Designing a nanobody against aspartate 1-decarboxylase

The starting design is a nanobody that rests all three CDR loops and part of its framework against the target, aspartate 1-decarboxylase.

Target sequence: MRNLLRSKIHRAYITSTDADYIGSIIIDRELMDRADLWDYEKVLICDVTNGNRWETYVLPGDRGSGRVSVQGAGARLCDVGDCVIILSFDVSDRPVDPKMILVDRNNRFVEYLEGVPVEEPVH

Starting nanobody: DVQLVESGGGLVQPGGSLRLSCAASGFTGSIYEMSWFRQAPGKEREFIGAINWKDGSTYYADSEKGRFTISRDNSKNTLYLQMNSLRPEDTAVYYCAALAYDDGRSGKSKDYWGQGTLVTVSS

Backbone model:
Amino acid sequence: MRNLLRSKIHRAYITSTDADYIGSIIIDRELMDRADLWDYEKVLICDVTNGNRWETYVLPGDRGSGRVSVQGAGARLCDVGDCVIILSFDVSDRPVDPKMILVDRNNRFVEYLEGVPVEEPVH
Amino acid sequence: DVQLVESGGGLVQPGGSLRLSCAASGFTGSIYEMSWFRQAPGKEREFIGAINWKDGSTYYADSEKGRFTISRDNSKNTLYLQMNSLRPEDTAVYYCAALAYDDGRSGKSKDYWGQGTLVTVSS
């Protein structure tokens, strides 16, 4: 069994933070559906702006809102306007075809990103 | 049957106020969030803001700058939009939307839409 990339939202922008609220990341439902992210799914957030990384779970925001809201302890690791990469992984014994999306500055879906071929193990 | 029914639209003069209502009924699972959108003639649908149905916390689009207030009455399962200082460019069909879970099943929430209510701001 391997942890393989399953979902990626590339270079989204944080729209709000609330350190005192129940911890999660709220993501526009359109983006979740495009990247095949489910409610409560574990994600790794990679902040391109500051280099911080953390894990949380996903909850939906309204479709078409452009919302990417970081709540709870994660809010101490980022600021509004930060550029982030959002990743989810699958535990699989077979190759996974990941759903990777590019978004624009308003967190609108732009296009699917193509994956790279699965390479043979390096000896 | 799930229904979202907007009301309170109509003709109002510039500088006036209106309060829109959205009555929610027929949900078999819990409502997570409700929201307002609008669509002006010839334009794309625009997100206004949302309210978390359990705790009443609100989130507004960046383009919305303090003239509109979202609130709710859980005892009546009703969402409100208070619109103040109305301008001709606020003329649009206003839509209520909801994110809700089916029958308490885990997994994915669904989005639901009302039919809209027309607001016309004109002399």

Nothing here is measured; every structure and every effect on binding is a model's prediction. Numbering is sequential along each chain, not by an antibody scheme.

The binder's E33, S35, F37 and L99 gather around the target's acidic D62. Its CDR2 reaches target T15, S16, Y21 and R67, while CDR3 makes polar contacts with target R29, D39 and R63. This nanobody is the first working design.

1. Problem: Binder S57 grazes target Y21, while binder Y59 hydrogen-bonds to target T15 and lies against S16 and R67. What does S57F/Y59Q do to affinity? Solution: It lowers predicted affinity, so the working design stays. The model finds no reliable pose. Losing the tyrosine's packing may matter, but the two changes cannot be separated.

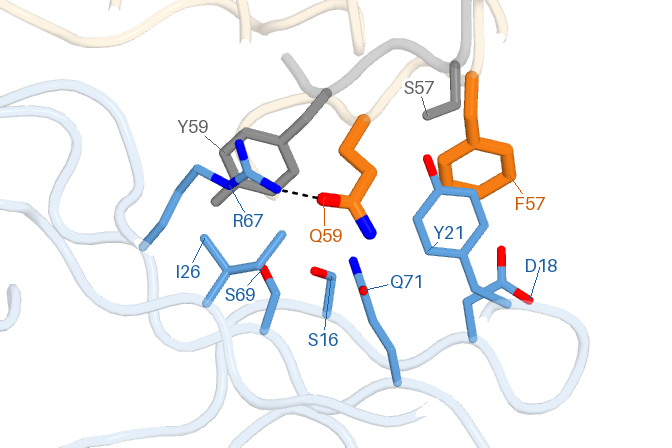
S57F/Y59Q near target S16, Y21 and R67, with old side chains gray, new ones orange and target residues blue. Here and below, any dashes link polar atoms that lie close in one sampled model; a bond that most other predictions lack is treated as absent in the text.

2. Problem: Binder E33 forms a salt bridge with target R67 close to the like-charged D62, and binder L99 rests on target P60, G61 and D62. Does E33Q/L99E weaken or strengthen the association? Solution: It greatly weakens the modelled association and is dropped. The placement is uncertain, but glutamate at 99 would trade nonpolar packing for a negative charge beside target D62.

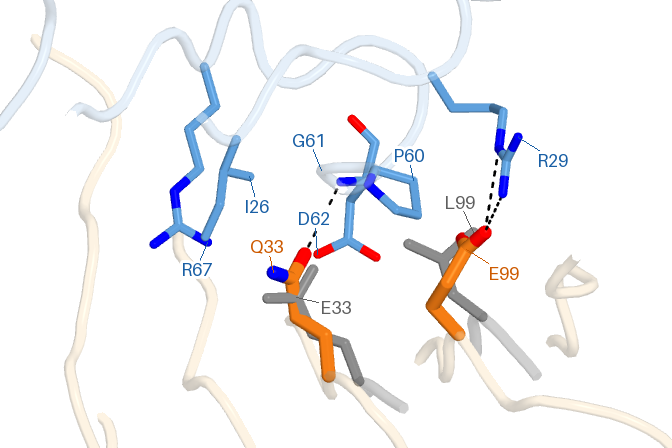
E33Q/L99E with target P60, G61, D62 and R67.

3. Problem: Binder S109 hydrogen-bonds to target R29 and D39, and binder D111 forms a salt bridge with target R63. Would S109R/D111W outcompete the working design? Solution: No, it is predicted to lose heavily. No dependable pose emerges; two bulky side chains may disrupt these polar contacts, and tryptophan cannot form the salt bridge.

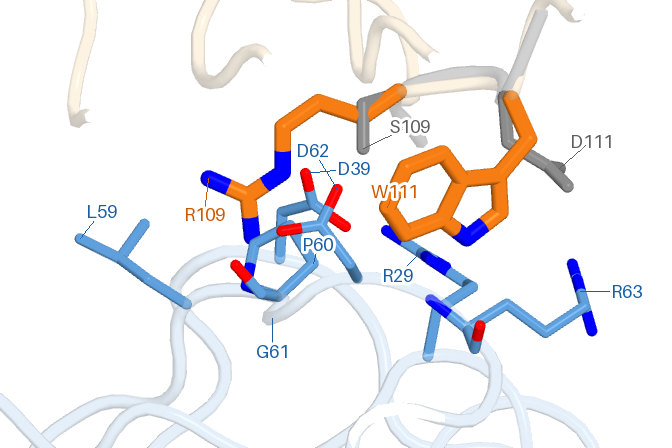
S109R/D111W overlaid on the working design's pose, near target R29, D39 and R63.

4. Problem: Binder Y59 hydrogen-bonds to target T15, and binder Y101 leans on and hydrogen-bonds to target D39. What does Y59F/Y101I do to affinity? Solution: Predicted affinity falls sharply, and neither change is kept. The model cannot settle the complex, perhaps because both tyrosine hydroxyls are gone.

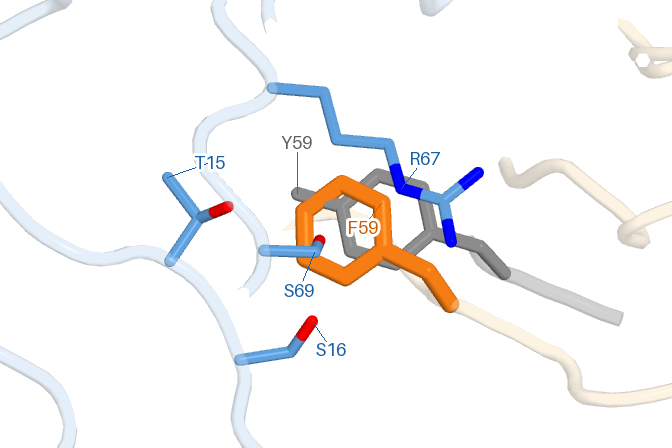
Y59F with target T15, S16 and R67.

5. Problem: Binder E33 sits by target D62 and R67, and binder Y101 bonds to target D39. Does E33S/Y101R weaken or strengthen the association? Solution: It strengthens the predicted association and becomes the working design. S33 hydrogen-bonds to target D62, while R101 only brushes target Y40. Binder D111 gains packing against target R63, though binder Y32 leaves target L59 and binder N52 loses its bond to target Y21. Replacing repulsion near D62 with a hydrogen bond plausibly outweighs the losses, but neither change is tested alone.

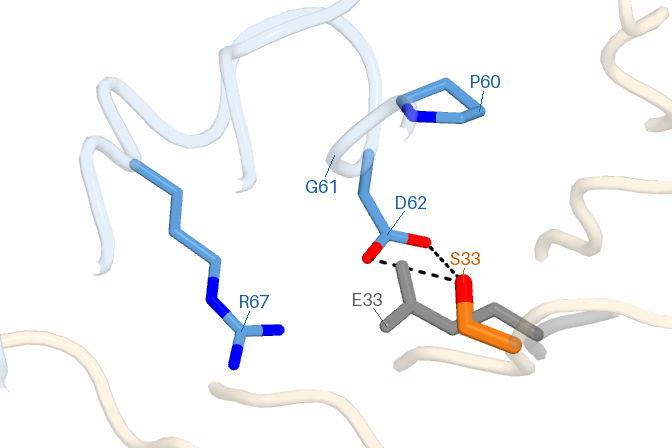
E33S with target P60, D62 and R67.

6. Problem: Binder S57 skims target Y21, and binder L99 covers target P60 and G61. Would S57W/L99K outcompete the working design? Solution: No, it is expected to lose by a wide margin. Without a trustworthy pose, crowding by tryptophan and a charge in place of leucine's packing are only possible explanations.

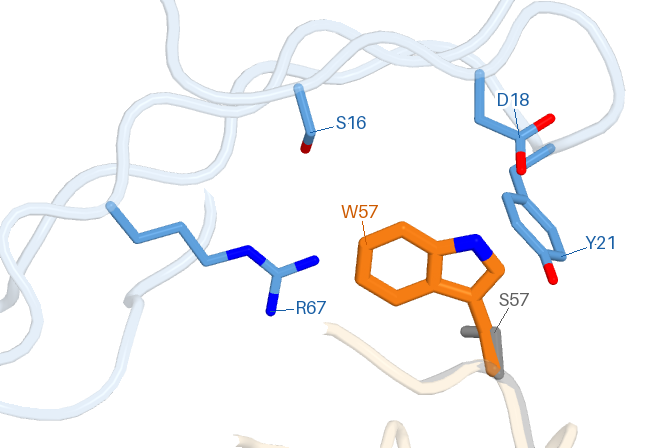
S57W overlaid on the working design's pose, near target S16, D18 and Y21.

7. Problem: Binder Y32 rests on target P60, and binder D111 pairs with target R63. What does Y32A/D111E do to affinity? Solution: It lowers computed affinity greatly and is discarded. The pose is unresolved. Alanine removes an aromatic ring whereas glutamate preserves the charge, so lost packing is the likelier cause.

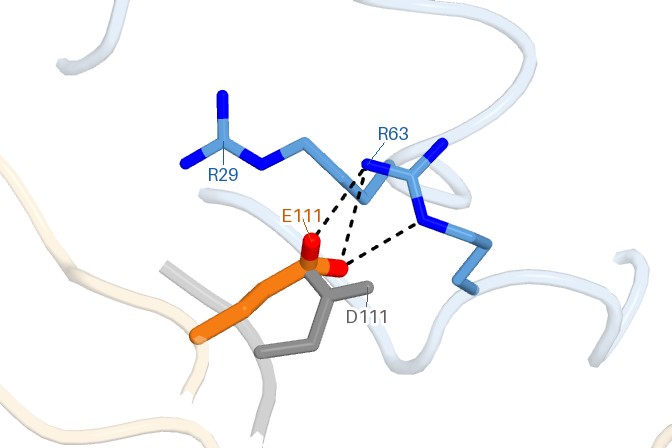
D111E with target R29 and R63.

8. Problem: Binder Y59 contacts target T15, S16 and R67, and binder D111 still pairs with target R63. Does Y59Q/D111E weaken or strengthen the association? Solution: The predicted association is much weaker, so the working design stands. There is no reliable structure to inspect, but glutamine may replace the tyrosine's broad face poorly, as in design 1.

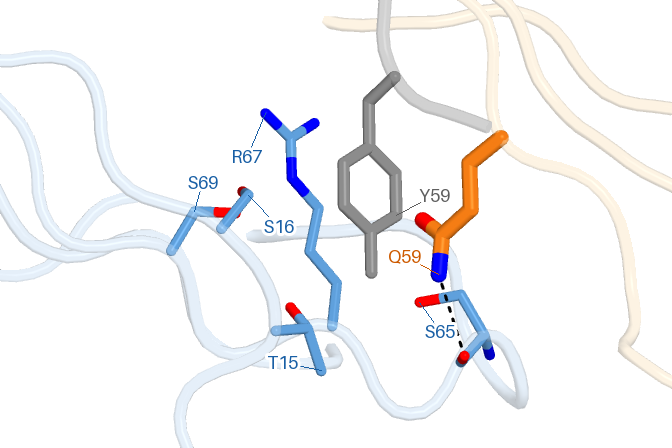
Y59Q with target T15, S16 and R67.

9. Problem: Binder S109 hydrogen-bonds to target R29, and binder D111 holds target R63. Would S109N/D111G outcompete the working design? Solution: No, it is predicted to fall far behind, with its placement in doubt. Glycine cannot keep the salt bridge, and asparagine may fit poorly where serine sits.

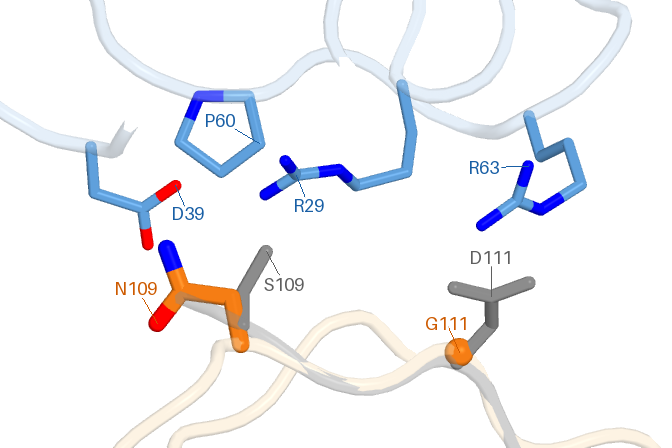
S109N/D111G overlaid on the working design's pose, near target R29, D39 and R63.

10. Problem: Binder S33 hydrogen-bonds to target D62, and binder D111 lies against target R63 in a salt bridge. What does S33Q/D111E do to affinity? Solution: It raises predicted affinity, and both changes join R101 in the working design. Q33 and E111 keep the same contacts, while binder S35 loses its packing against target D62, so the contacts do not explain the gain. E111 is evidently tolerated here, which points to its partner changes in designs 7 and 8.

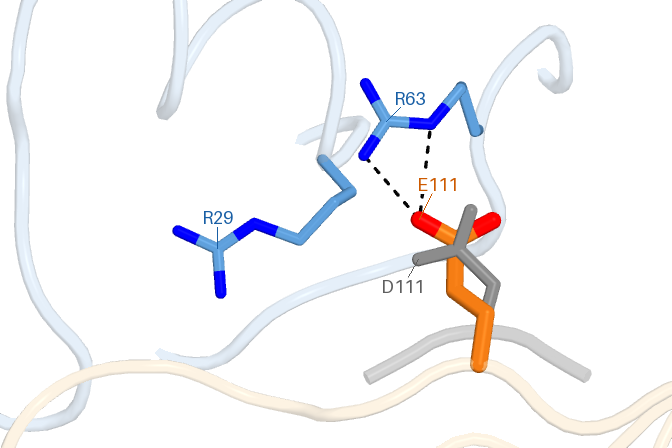
D111E beside target R29 and R63.

11. Problem: Binder Y32 now hydrogen-bonds to target D39 and rests against D39, Y40 and P60. Binder G107 bonds backbone to backbone with target D39. Does Y32M/G107W weaken or strengthen the association? Solution: It severely weakens the modelled association and is set aside. No clear pose results. Methionine lacks the ring and hydroxyl, and tryptophan may prevent a backbone shape that glycine allows.

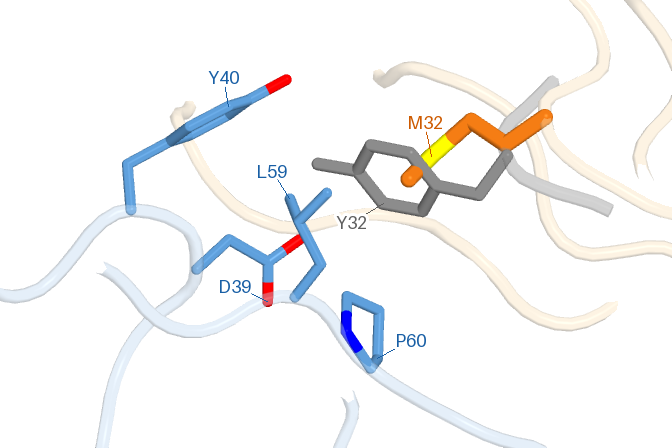
Y32M with target D39, Y40 and P60.

12. Problem: Binder Q33 hydrogen-bonds to target D62, and binder K108 lightly meets target R29, D33, D36, W38 and D39. Would Q33R/K108R outcompete the working design? Solution: No, the model predicts a large loss and cannot place the binder reliably. Arginine at 33 might attract target D62, but may be too long or be repelled by target R67.

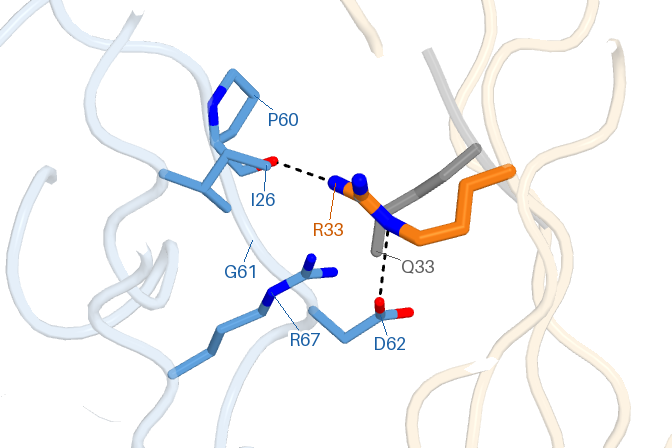
Q33R with target I26, D62 and R67.

13. Problem: Binder A50 just reaches target D62 and R67, and binder E111 pairs with target R63. What does A50Q/E111P do to affinity? Solution: Expected affinity drops steeply, and the working design stays. The geometry is uncertain, but proline removes the charge and constrains the backbone, while glutamine may crowd the interface.

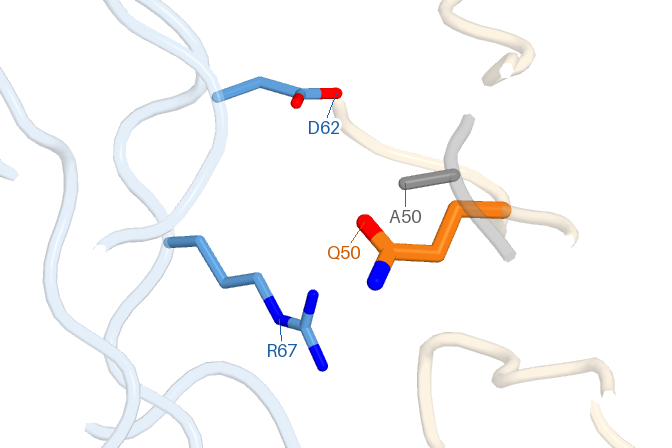
A50Q with target D62 and R67.

14. Problem: Binder Q33 bonds to target D62, while binder D102 has no lasting target contact. Does Q33E/D102Y weaken or strengthen the association? Solution: It greatly weakens the predicted association and is rejected. E33 regains its salt bridge with target R67 but again sits near the negative D62. Y102 finds no steady partner, and binder S57 loses its packing against target Y21. Repulsion at 33 would agree with design 5, though an indirect effect of Y102 remains possible.

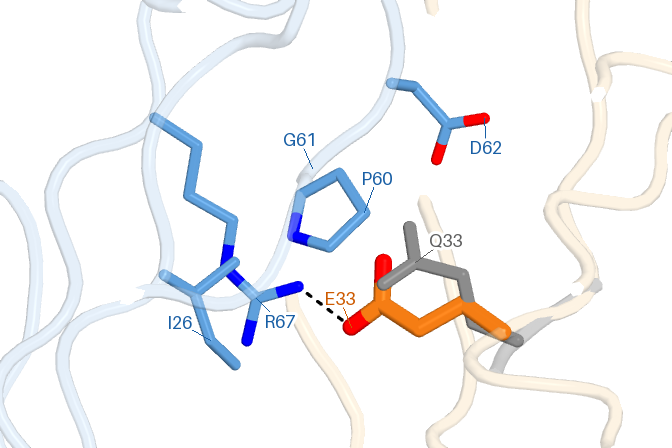
Q33E with target P60, D62 and R67.

15. Problem: Binder R101 brushes target Y40, and binder K108 skims the target patch around R29, D33 and D39. Would R101Y/K108R outcompete the working design? Solution: Yes, it is predicted to, and both changes are kept. Y101 hydrogen-bonds to target D39 and lies against D39 and Y40. R108 forms a salt bridge with target D33, despite the positive R29 nearby. New hydrogen bonds link binder Y32 to the backbone of target P60, binder Q33 to target R67, and the backbone of binder S109 to target R29. Binder Y32 loses its bond to target D39, and binder L99 and E111 lose some packing. Either change may help by anchoring CDR3 to the target's acidic residues.

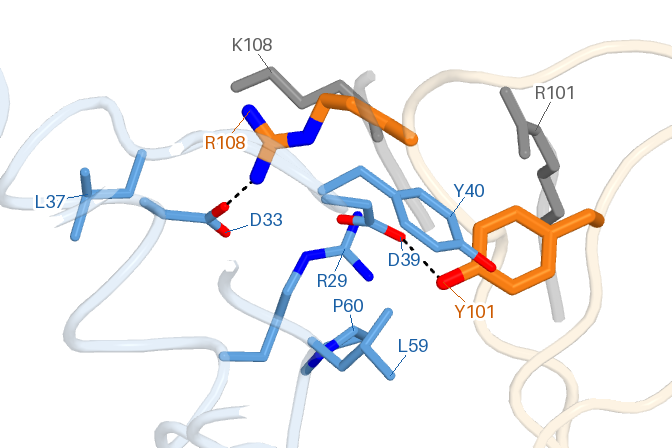
R101Y/K108R with target R29, D33, D39 and Y40.

Design 15 is the best overall, with a confidently modelled interface and far better predicted binding than the start. Because position 101 returns to tyrosine, its net changes are E33Q/K108R/D111E.

Final nanobody: DVQLVESGGGLVQPGGSLRLSCAASGFTGSIYQMSWFRQAPGKEREFIGAINWKDGSTYYADSEKGRFTISRDNSKNTLYLQMNSLRPEDTAVYYCAALAYDDGRSGRSKEYWGQGTLVTVSS

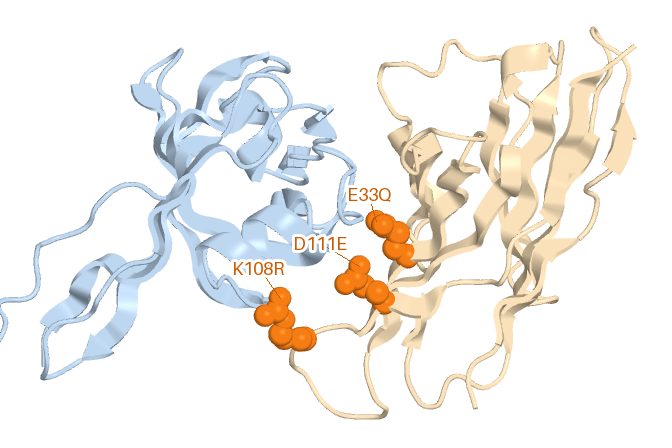
The final complex, with the target pale blue, the binder pale orange and the E33Q/K108R/D111E side chains as orange spheres.

What does this target want from a binder? Since every design pairs two changes, preferences at single positions are inferences. The predictions favor a neutral hydrogen-bonding side chain at binder position 33, where glutamine can engage both target D62 and R67. In CDR3 they favor an acid at 111 for target R63, arginine at 108 for target D33, tyrosine at 101 for target D39 and Y40, and a small polar serine at 109 for target R29 and D39. They also favor keeping binder Y32 and L99 against target P60, and binder Y59 against target T15, S16 and R67. They argue against a charge at binder 33 or 99, losing the ring at 32 or the tyrosine at 59, removing the acid at 111, and adding bulk at 50, 57, 107 or 109.